The starting design is a 94-residue minibinder that lays two helices against its target, a Hit-like protein involved in cell-cycle regulation.

Target sequence: MAEKDEEPCIFCDIVAKRAHSYRVYEDDLSLCILDINPFSKGHCLVIPKRHVPWWHELTAEENASFFEVAGIVARKMMHSLQPDFVCMYARGRRIAHTHIFLVPTYRGDVLDRFFNALELFQEAPPELTALREMRSMEEVAELIRKA

Starting design: SEELRRILRRIKESKERLRKEVMEIFEELEDEKERHEKRKKRGSSSKKEREEDEREIRRLASIMEFMQELYDPDQEQFDSAIELAERMIEEEEQ

Here is the predicted structure of the unmutated complex.
């Protein structure tokens, strides 16, 4: 369990070099480090240097830096570690400082098997979806477009 | 009616297959974690060996926590479509 407030943020400490990390790439606005509890060999975190809880709150410049760093590191992973592919995950509830995982996926590893099992699952055939009392897909798309 | 029952059966079978496959993965990770816990506890381990076991225990726990946030095999999930289809079959047979 990670419990953070504004003063004790592990990612801010890592950015300021008050806490140890294995830095793999950075630019002026973003830092990429190894995860010390990796799901797979090479598992990295990309973080903005500013303490911002949600990635949708990044400035345009921060957003460009953040995802450019992710792309650069993913290419480095493909070249150096030769995984099957690199997954990107964004779940930030435990630590309120934006971070994304870059997880090299090797055929047959535990997460590969887990996601393959999820992919084969079929919950709602199209016939059952049509019977639900829900907004149409077009209405939902329009709501998002108008936002 | 007959098609709806076929669809419902397919959904239920897929849900149970998913649950079983995920449970097997969790059991594998849990067994590996337990082996490291037992090795750490034997008292003859060096400091380096205990640190290696501690890292693996944390790593395996981290993987399982990530998986549980996406799918928890102990929680009833994906039931709304099954409930709807079952209600429709019951209404049809009344």
């Amino acid at each position: 369990m990670a419990e953070k407030d504004e003063e004790p943020c592990i990612f801010c400490d890592i950015v300021a070099k008050r806490a140890h990390s294995y830095r793999v790439y950075e630019d002026d606005l973003s830092l990429c480090i190894l995860d010390i509890n990796p799901f797979s060999k090479g598992h990295c975190l990309v973080i903005p240097k500013r303490h911002v809880p949600w990635w949708h709150e990044l400035t345009a410049e921060e957003n460009a830096s953040f995802f450019e760093v992710a792309g650069i590191v993913a290419r480095k992973m493909m070249h150096s570690l030769q995984p099957d592919f690199v997954c990107m995950y964004a779940r930030g509830r435990r630590i309120a400082h934006t971070h994304i995982f870059l997880v090299p996926t090797y055929r047959g590893d535990v997460l590969d098997r887990f996601f393959n099992a999820l992919e084969l699952f079929q919950e709602a055939p199209p016939e059952l979806t049509a019977l639900r009392e829900m907004r149409s897909m077009e209405e939902v798309a329009e709501l998002i477009r108008k936002a | 009616s007959e098609e709806l029952r076929r669809i419902l059966r397919r959904i239920k079978e897929s849900k149970e297959r998913l649950r079983k496959e995920v449970m097997e993965i969790f059991e594998e990770l849990e067994d590996e974690k337990e082996r490291h816990e037992k090795r750490k506890k034997r008292g003859s381990s060096s400091k380096k060996e205990r640190e290696e076991d501690e890292r693996e225990i944390r790593r395996l726990a981290s993987i399982m926590e990530f998986m549980q946030e996406l799918y928890d095999p102990d929680q009833e999930q994906f039931d709304s479509a099954i409930e709807l289809a079952e209600r429709m079959i019951e209404e049809e047979e009344q």

Helix 1 of the binder follows a largely hydrophobic stretch of the target from V110 to L128. Helix 2 shares part of that surface, reaches target F39 and Y89, and forms salt bridges with target R91 and R94.

All structures and effects on binding described here come from a predictive model, not from experiments. Each variant is compared with the baseline, the best design so far. Edits always refer to binder residues.

Problem: How does a variant with L18Y in helix 1 and S62L in helix 2 fare?

Solution: It ranks worse. Binder L18 lies against target A117, L118 and F121, whereas the tyrosine misses F121, and neighboring S14 loses that ring too. L62 settles against target N37, which the serine only grazes. The bulkier tyrosine may fit the hydrophobic patch poorly, though either edit could be responsible.

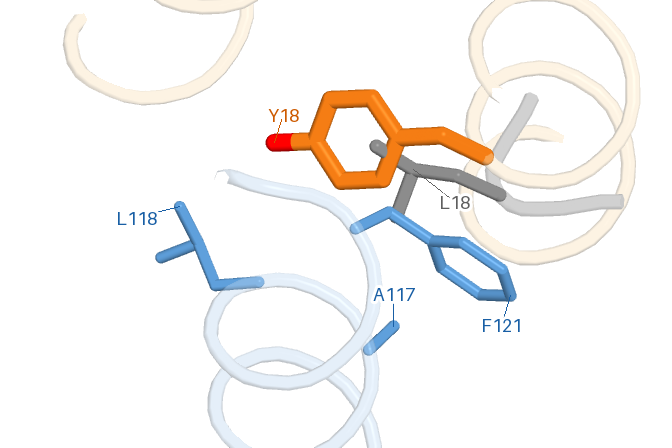
L18Y beside target A117, L118 and F121, with the old side chain in gray, the new one in orange and target residues in blue. Only one of the repeated predictions is pictured each time, with dashes for its possible hydrogen bonds; the text goes by what most predictions agree on, which may be fewer bonds.

Problem: What do R58K and F66V, both in helix 2, do to the design?

Solution: The variant ranks far worse, and the model cannot place it reliably. In the baseline, binder R58 only brushes target N37, while F66 nestles among target F39, Y89, L111 and F115. Valine is much too short to replace that ring, making it the likelier cause.

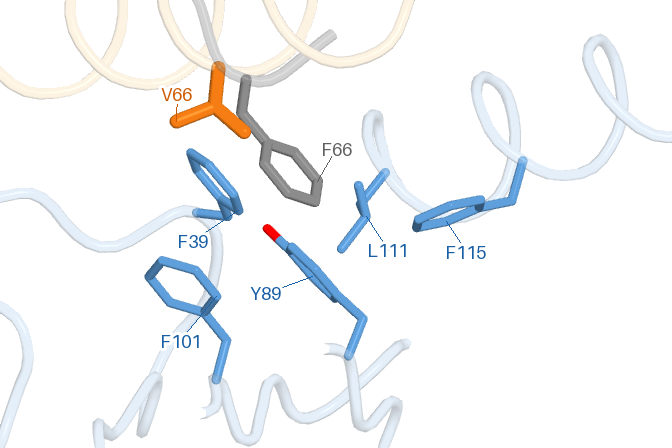
F66V with target F39, Y89, F101, L111 and F115.

Problem: What if I63L and F66L put two leucines in helix 2?

Solution: This pair ranks far worse, with no dependable binding arrangement to inspect. Binder I63 and F66 both touch target F39 in the baseline. Leucine keeps them hydrophobic, so the result suggests that shape or aromatic character matters here too.

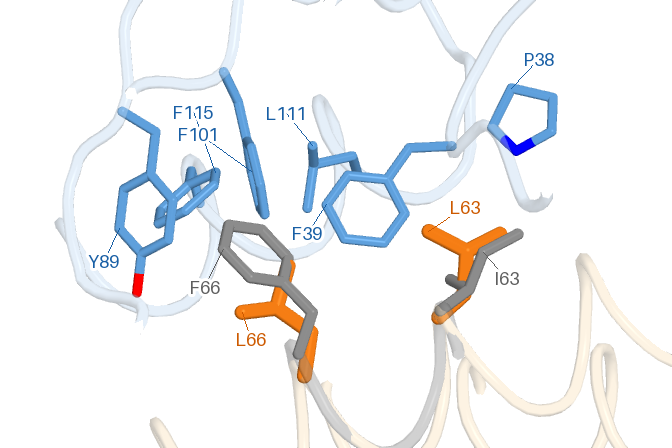
F66L and I63L with target P38, F39, Y89, L111 and F115.

Problem: How do the helix 2 edits S62E and F78Q compare with the baseline?

Solution: They rank about the same. Binder E62 meets target N37 and forms a salt bridge with R94, while Q78 gives up the phenylalanine's contact with target F121. A gain may offset a loss, or neither may matter much.

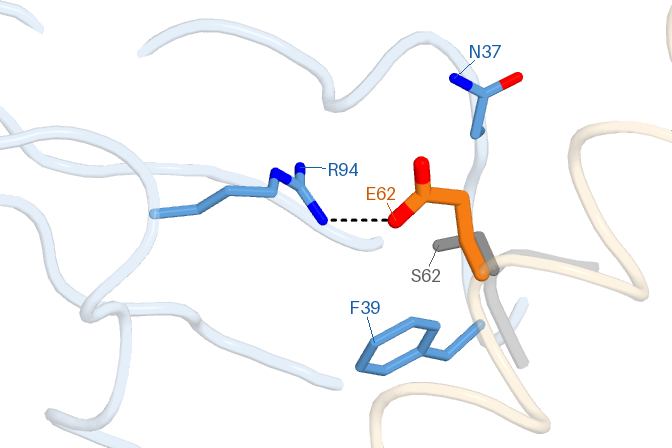
S62E with target N37, F39 and R94.

Problem: Where does a variant with R10L in helix 1 and L70E in helix 2 rank?

Solution: It ranks worse. Neither residue at binder position 10 holds a lasting contact with the target. L70 rests on target F114 and F115; glutamate keeps F114 and pairs with target R91 but leaves F115. A salt bridge probably does not repay the cost of putting a charge against aromatic rings.

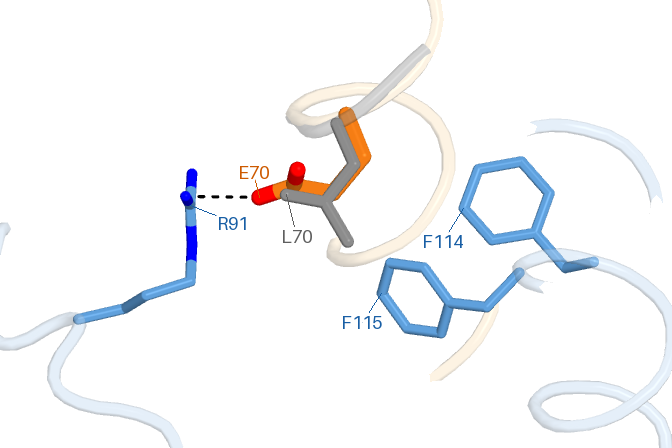
L70E with target R91, F114 and F115.

Problem: What follows from I11K in helix 1 together with S80Q in helix 2?

Solution: The design ranks worse. Binder I11 covers target P125 and L128, but lysine turns to target E123 for a salt bridge, and helix 1 also loses its I7 and S14 contacts. Position 80 stays clear of the target, so the lost hydrophobic cover is the more plausible explanation.

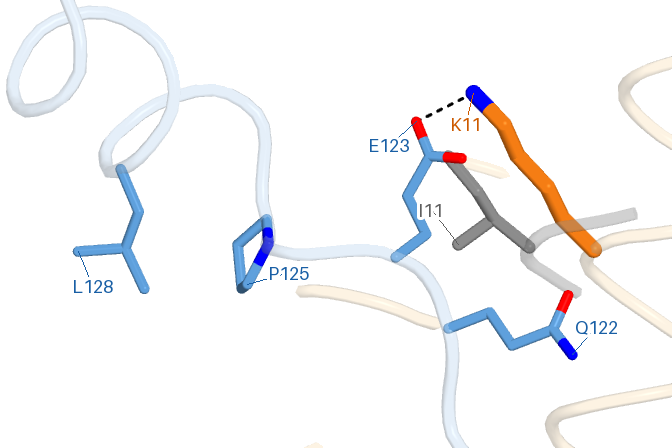
I11K with target Q122, E123, P125 and L128.

Problem: How does S62E fare when its partner is S14L in helix 1?

Solution: This combination ranks worse. Binder E62 touches target N37, now without the salt bridge. L14 meets target A124 in place of the serine's F121, and binder I11 and E21 lose target P125 and A117. Since S62E also appears in a neutral variant, suspicion falls on the larger residue at 14.

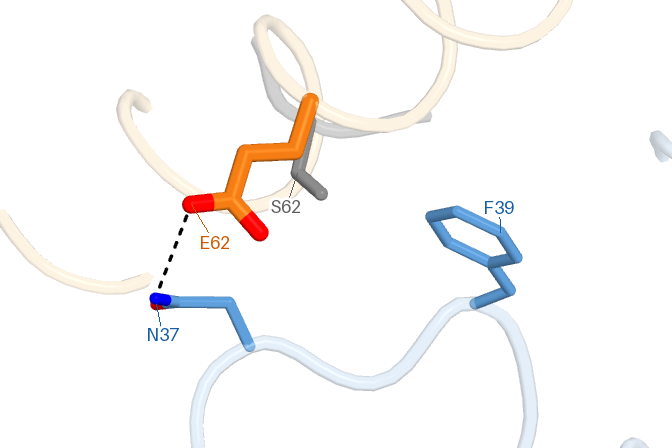
S62E with target N37 and F39.

Problem: What is the effect of V22N in helix 1 with L70R in helix 2?

Solution: The variant ranks far worse, and its position on the target is uncertain. In the baseline, binder V22 and L70 meet target F114 from opposite helices. Replacing both with polar side chains probably deprives that ring of its hydrophobic surroundings, although their separate effects are unknown.

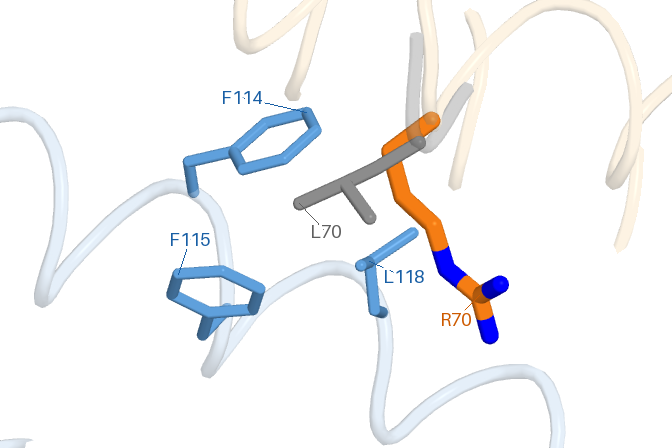
L70R with target F114, F115 and L118.

Problem: How does the design respond to L29R in helix 1 and Y71W in helix 2?

Solution: It ranks far worse. Binder R29 still touches target V110, as leucine does, but brings a positive charge close to target R113. W71 keeps the tyrosine's partners, target F114 and L118. Repulsion is a reasonable explanation, though the larger ring may contribute.

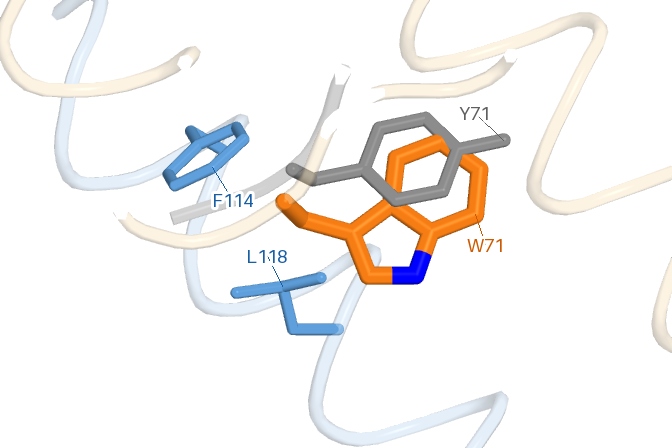
Y71W with target F114 and L118.

Problem: What happens with L4Y in helix 1 and R59Q in helix 2?

Solution: Together they rank far worse. Binder position 4 has no consistent partner before or after. Q59 retains the arginine's contact with target P38 and adds a hydrogen bond to its backbone, yet the binder moves on the target and I11 loses target P125. These local changes do not explain so large a drop.

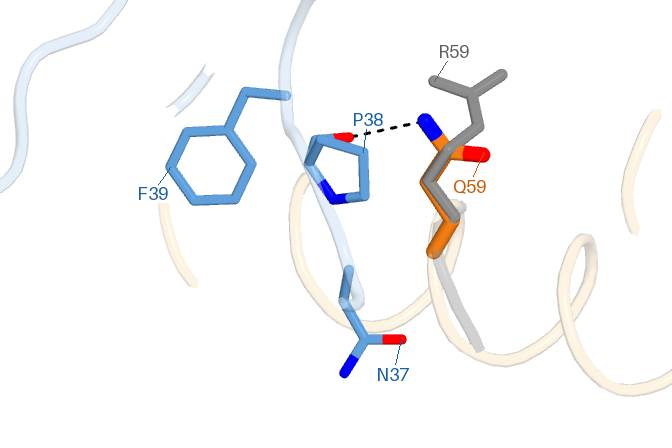
R59Q with target N37, P38 and F39.

Problem: What comes of D74V and A81D, both in helix 2?

Solution: The variant ranks better and becomes the baseline, carrying both edits forward. Binder D74 has no stable partner, whereas valine reaches target L118 and Q122. A81 only skims target L128 and R132; aspartate rests against L128 and, in later models of this design, pairs with R132. Added hydrophobic contact and complementary charge could both help, despite losses at binder I11, E21 and Y71.

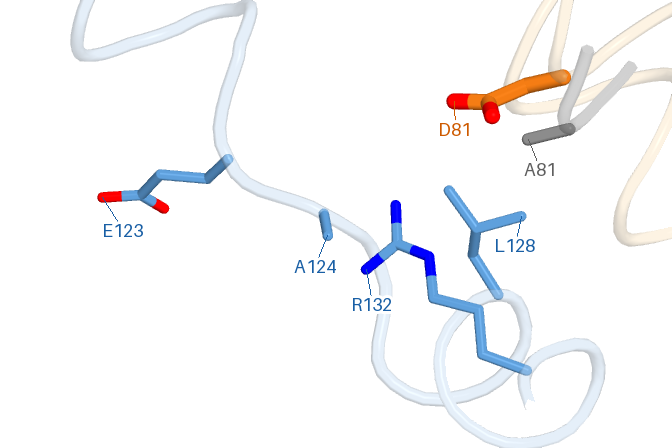
A81D with target E123, A124, L128 and R132.

Problem: How do I7A and I11Y, a turn apart in helix 1, affect the ranking?

Solution: The pair ranks better, and both edits join the baseline. Binder I11 has been touching only target L128, while tyrosine spans A124, P125 and L128. A7 keeps target E127 and adds P125. Binder L4 also reaches target E127, although R10 loses a salt bridge to it. The small alanine may make room for the broad ring, but neither edit is tested alone.

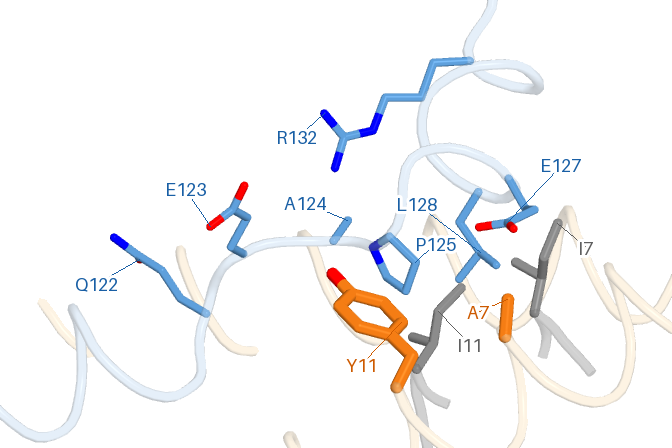
I11Y and I7A with target A124, P125, E127 and L128.

Problem: What results from I25P in helix 1 and I63F in helix 2?

Solution: The result ranks worse. Binder F63 extends the isoleucine's contact with target F39 to V110 and L111. However, P25 keeps only target F114, dropping V110 and R113, and binder S14, R17 and L18 each lose a contact. Proline cannot donate a backbone hydrogen bond and probably distorts helix 1.

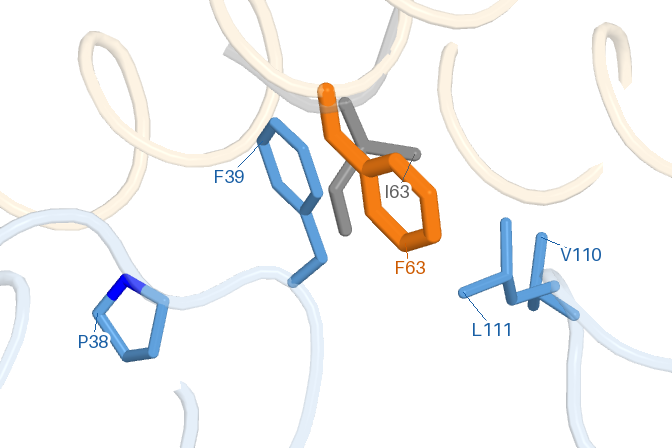
I63F with target P38, F39, V110 and L111.

Problem: And if I63F comes with L70H in helix 2?

Solution: The ranking is essentially unchanged, so the baseline stays. Binder F63 again spans target F39, V110 and L111, while M67 loses L111. H70 preserves the leucine's contacts with target F114 and F115, perhaps because a flat, usually uncharged ring suits them. This points to proline as the main liability in the previous variant.

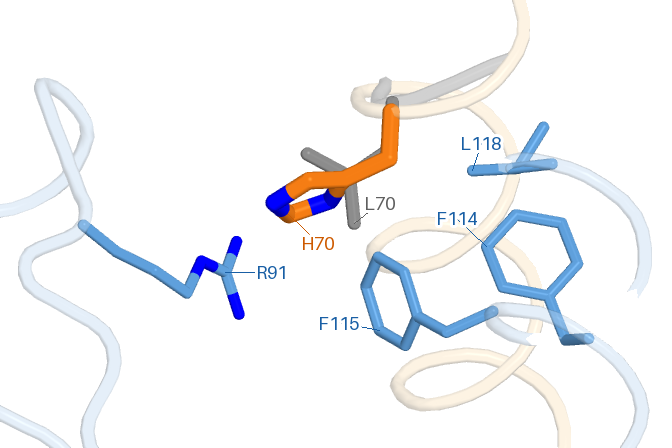
L70H with target R91, F114, F115 and L118.

Problem: How does a variant with L29M in helix 1 and D81V in helix 2 do?

Solution: It ranks worse. Binder M29 touches target V110 just as leucine does. V81 lies against target L128 and R132 but cannot form the aspartate's salt bridge with R132, and binder L4, S14 and V74 each lose a contact. The missing charge pair is a plausible cause, though not an isolated one.

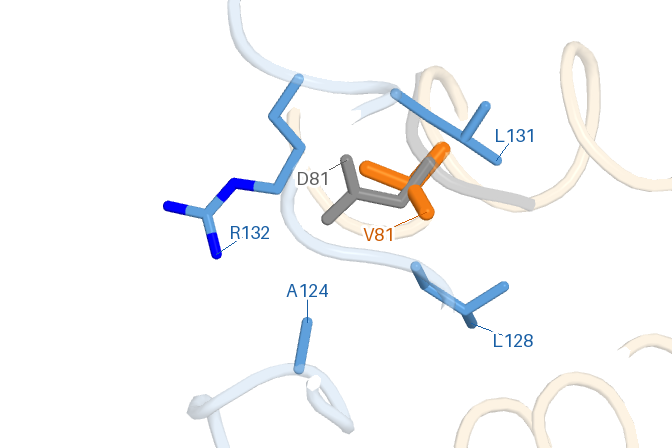
D81V with target A124, L128, L131 and R132.

Problem: What do L18S in helix 1 and F66L in helix 2 bring?

Solution: They rank far worse. Binder S18 keeps target F121 and hydrogen-bonds to the backbone of A117, but lets go of L118. L66 holds target F39 and Y89 while losing L111 and F115. Both smaller side chains likely leave hydrophobic surface poorly covered.

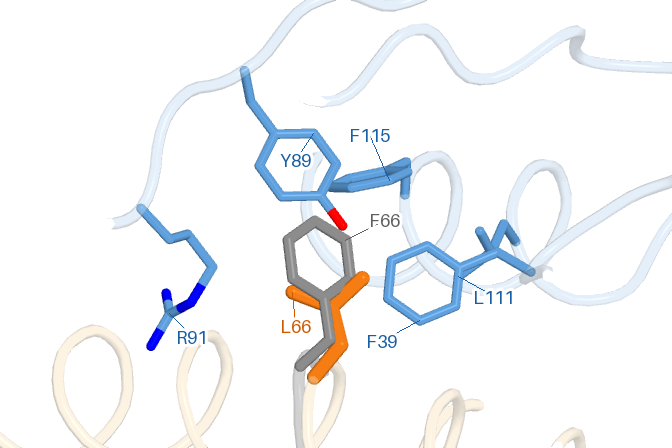
F66L with target F39, Y89, R91, L111 and F115.

Problem: How do E3K in helix 1 and E65A in helix 2 change the standing?

Solution: The variant ranks level with the baseline, and neither edit is kept. Binder position 3 only brushes target E127 with either charge. A65 forfeits the glutamate's salt bridge with target R94, which suggests that this bridge is dispensable, perhaps because binder E69 also pairs with that arginine.

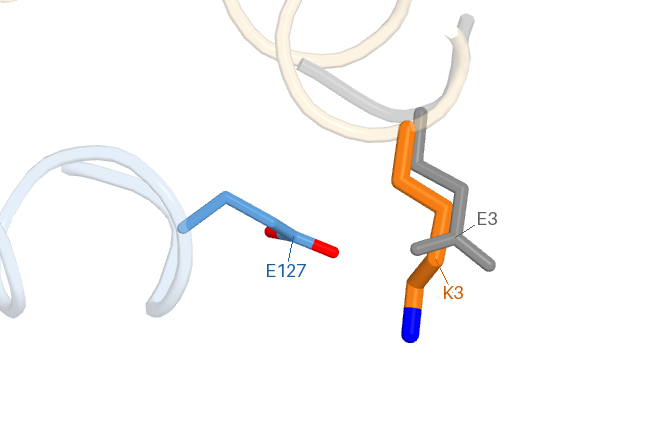
E3K with target E127.

Problem: What is the outcome of I25M in helix 1 with F66Y in helix 2?

Solution: This variant ranks worse. Binder M25 retains all the isoleucine's partners, target V110, R113 and F114. Y66 keeps only target F39, losing Y89, L111 and F115. The added hydroxyl probably fits badly in a snug hydrophobic site.

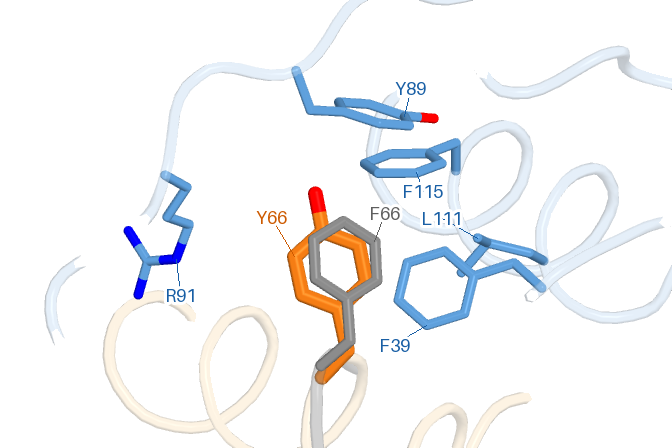
F66Y with target F39, Y89, R91, L111 and F115.

The best design overall carries I7A, I11Y, D74V and A81D. It ranks far better than the start, and its interface is predicted with confidence.

Final design: SEELRRALRRYKESKERLRKEVMEIFEELEDEKERHEKRKKRGSSSKKEREEDEREIRRLASIMEFMQELYDPVQEQFDSDIELAERMIEEEEQ

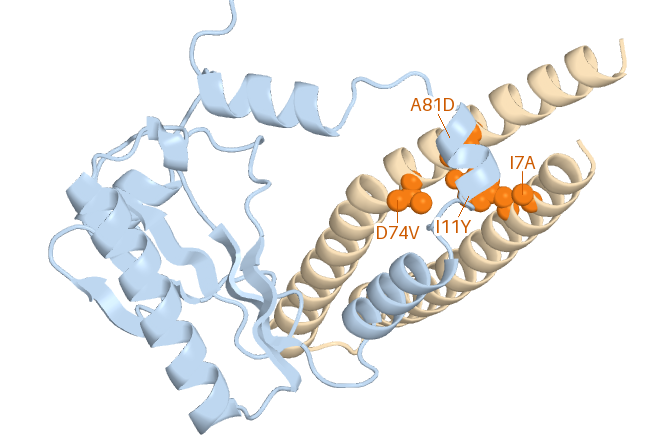
The final complex, with the target in pale blue, the binder in pale orange and side chains that differ from the start as orange spheres.

For this target, the predictions favor a continuous hydrophobic face across both helices, although paired edits leave each position's share uncertain. Phenylalanine at binder position 66 has the strongest support: it spans target F39, Y89, L111 and F115, and every variant with valine, leucine or tyrosine there ranks worse or far worse. Binder L18, V22, I25 and L70 cover the target surface from V110 to F121. Histidine at 70 and phenylalanine at 63 appear tolerable together.

Further along the site, the models favor tyrosine at binder position 11 with alanine at 7 over target P125, and valine at 74 against target L118 together with aspartate at 81 near target R132. Position 14 seems best left small.

The predictions argue against charged residues at binder positions 11 and 70, proline within helix 1, and a positive charge beside target R113. Salt bridges appear to suit the edge of this interface, but trading hydrophobic contact for one is not predicted to improve binding.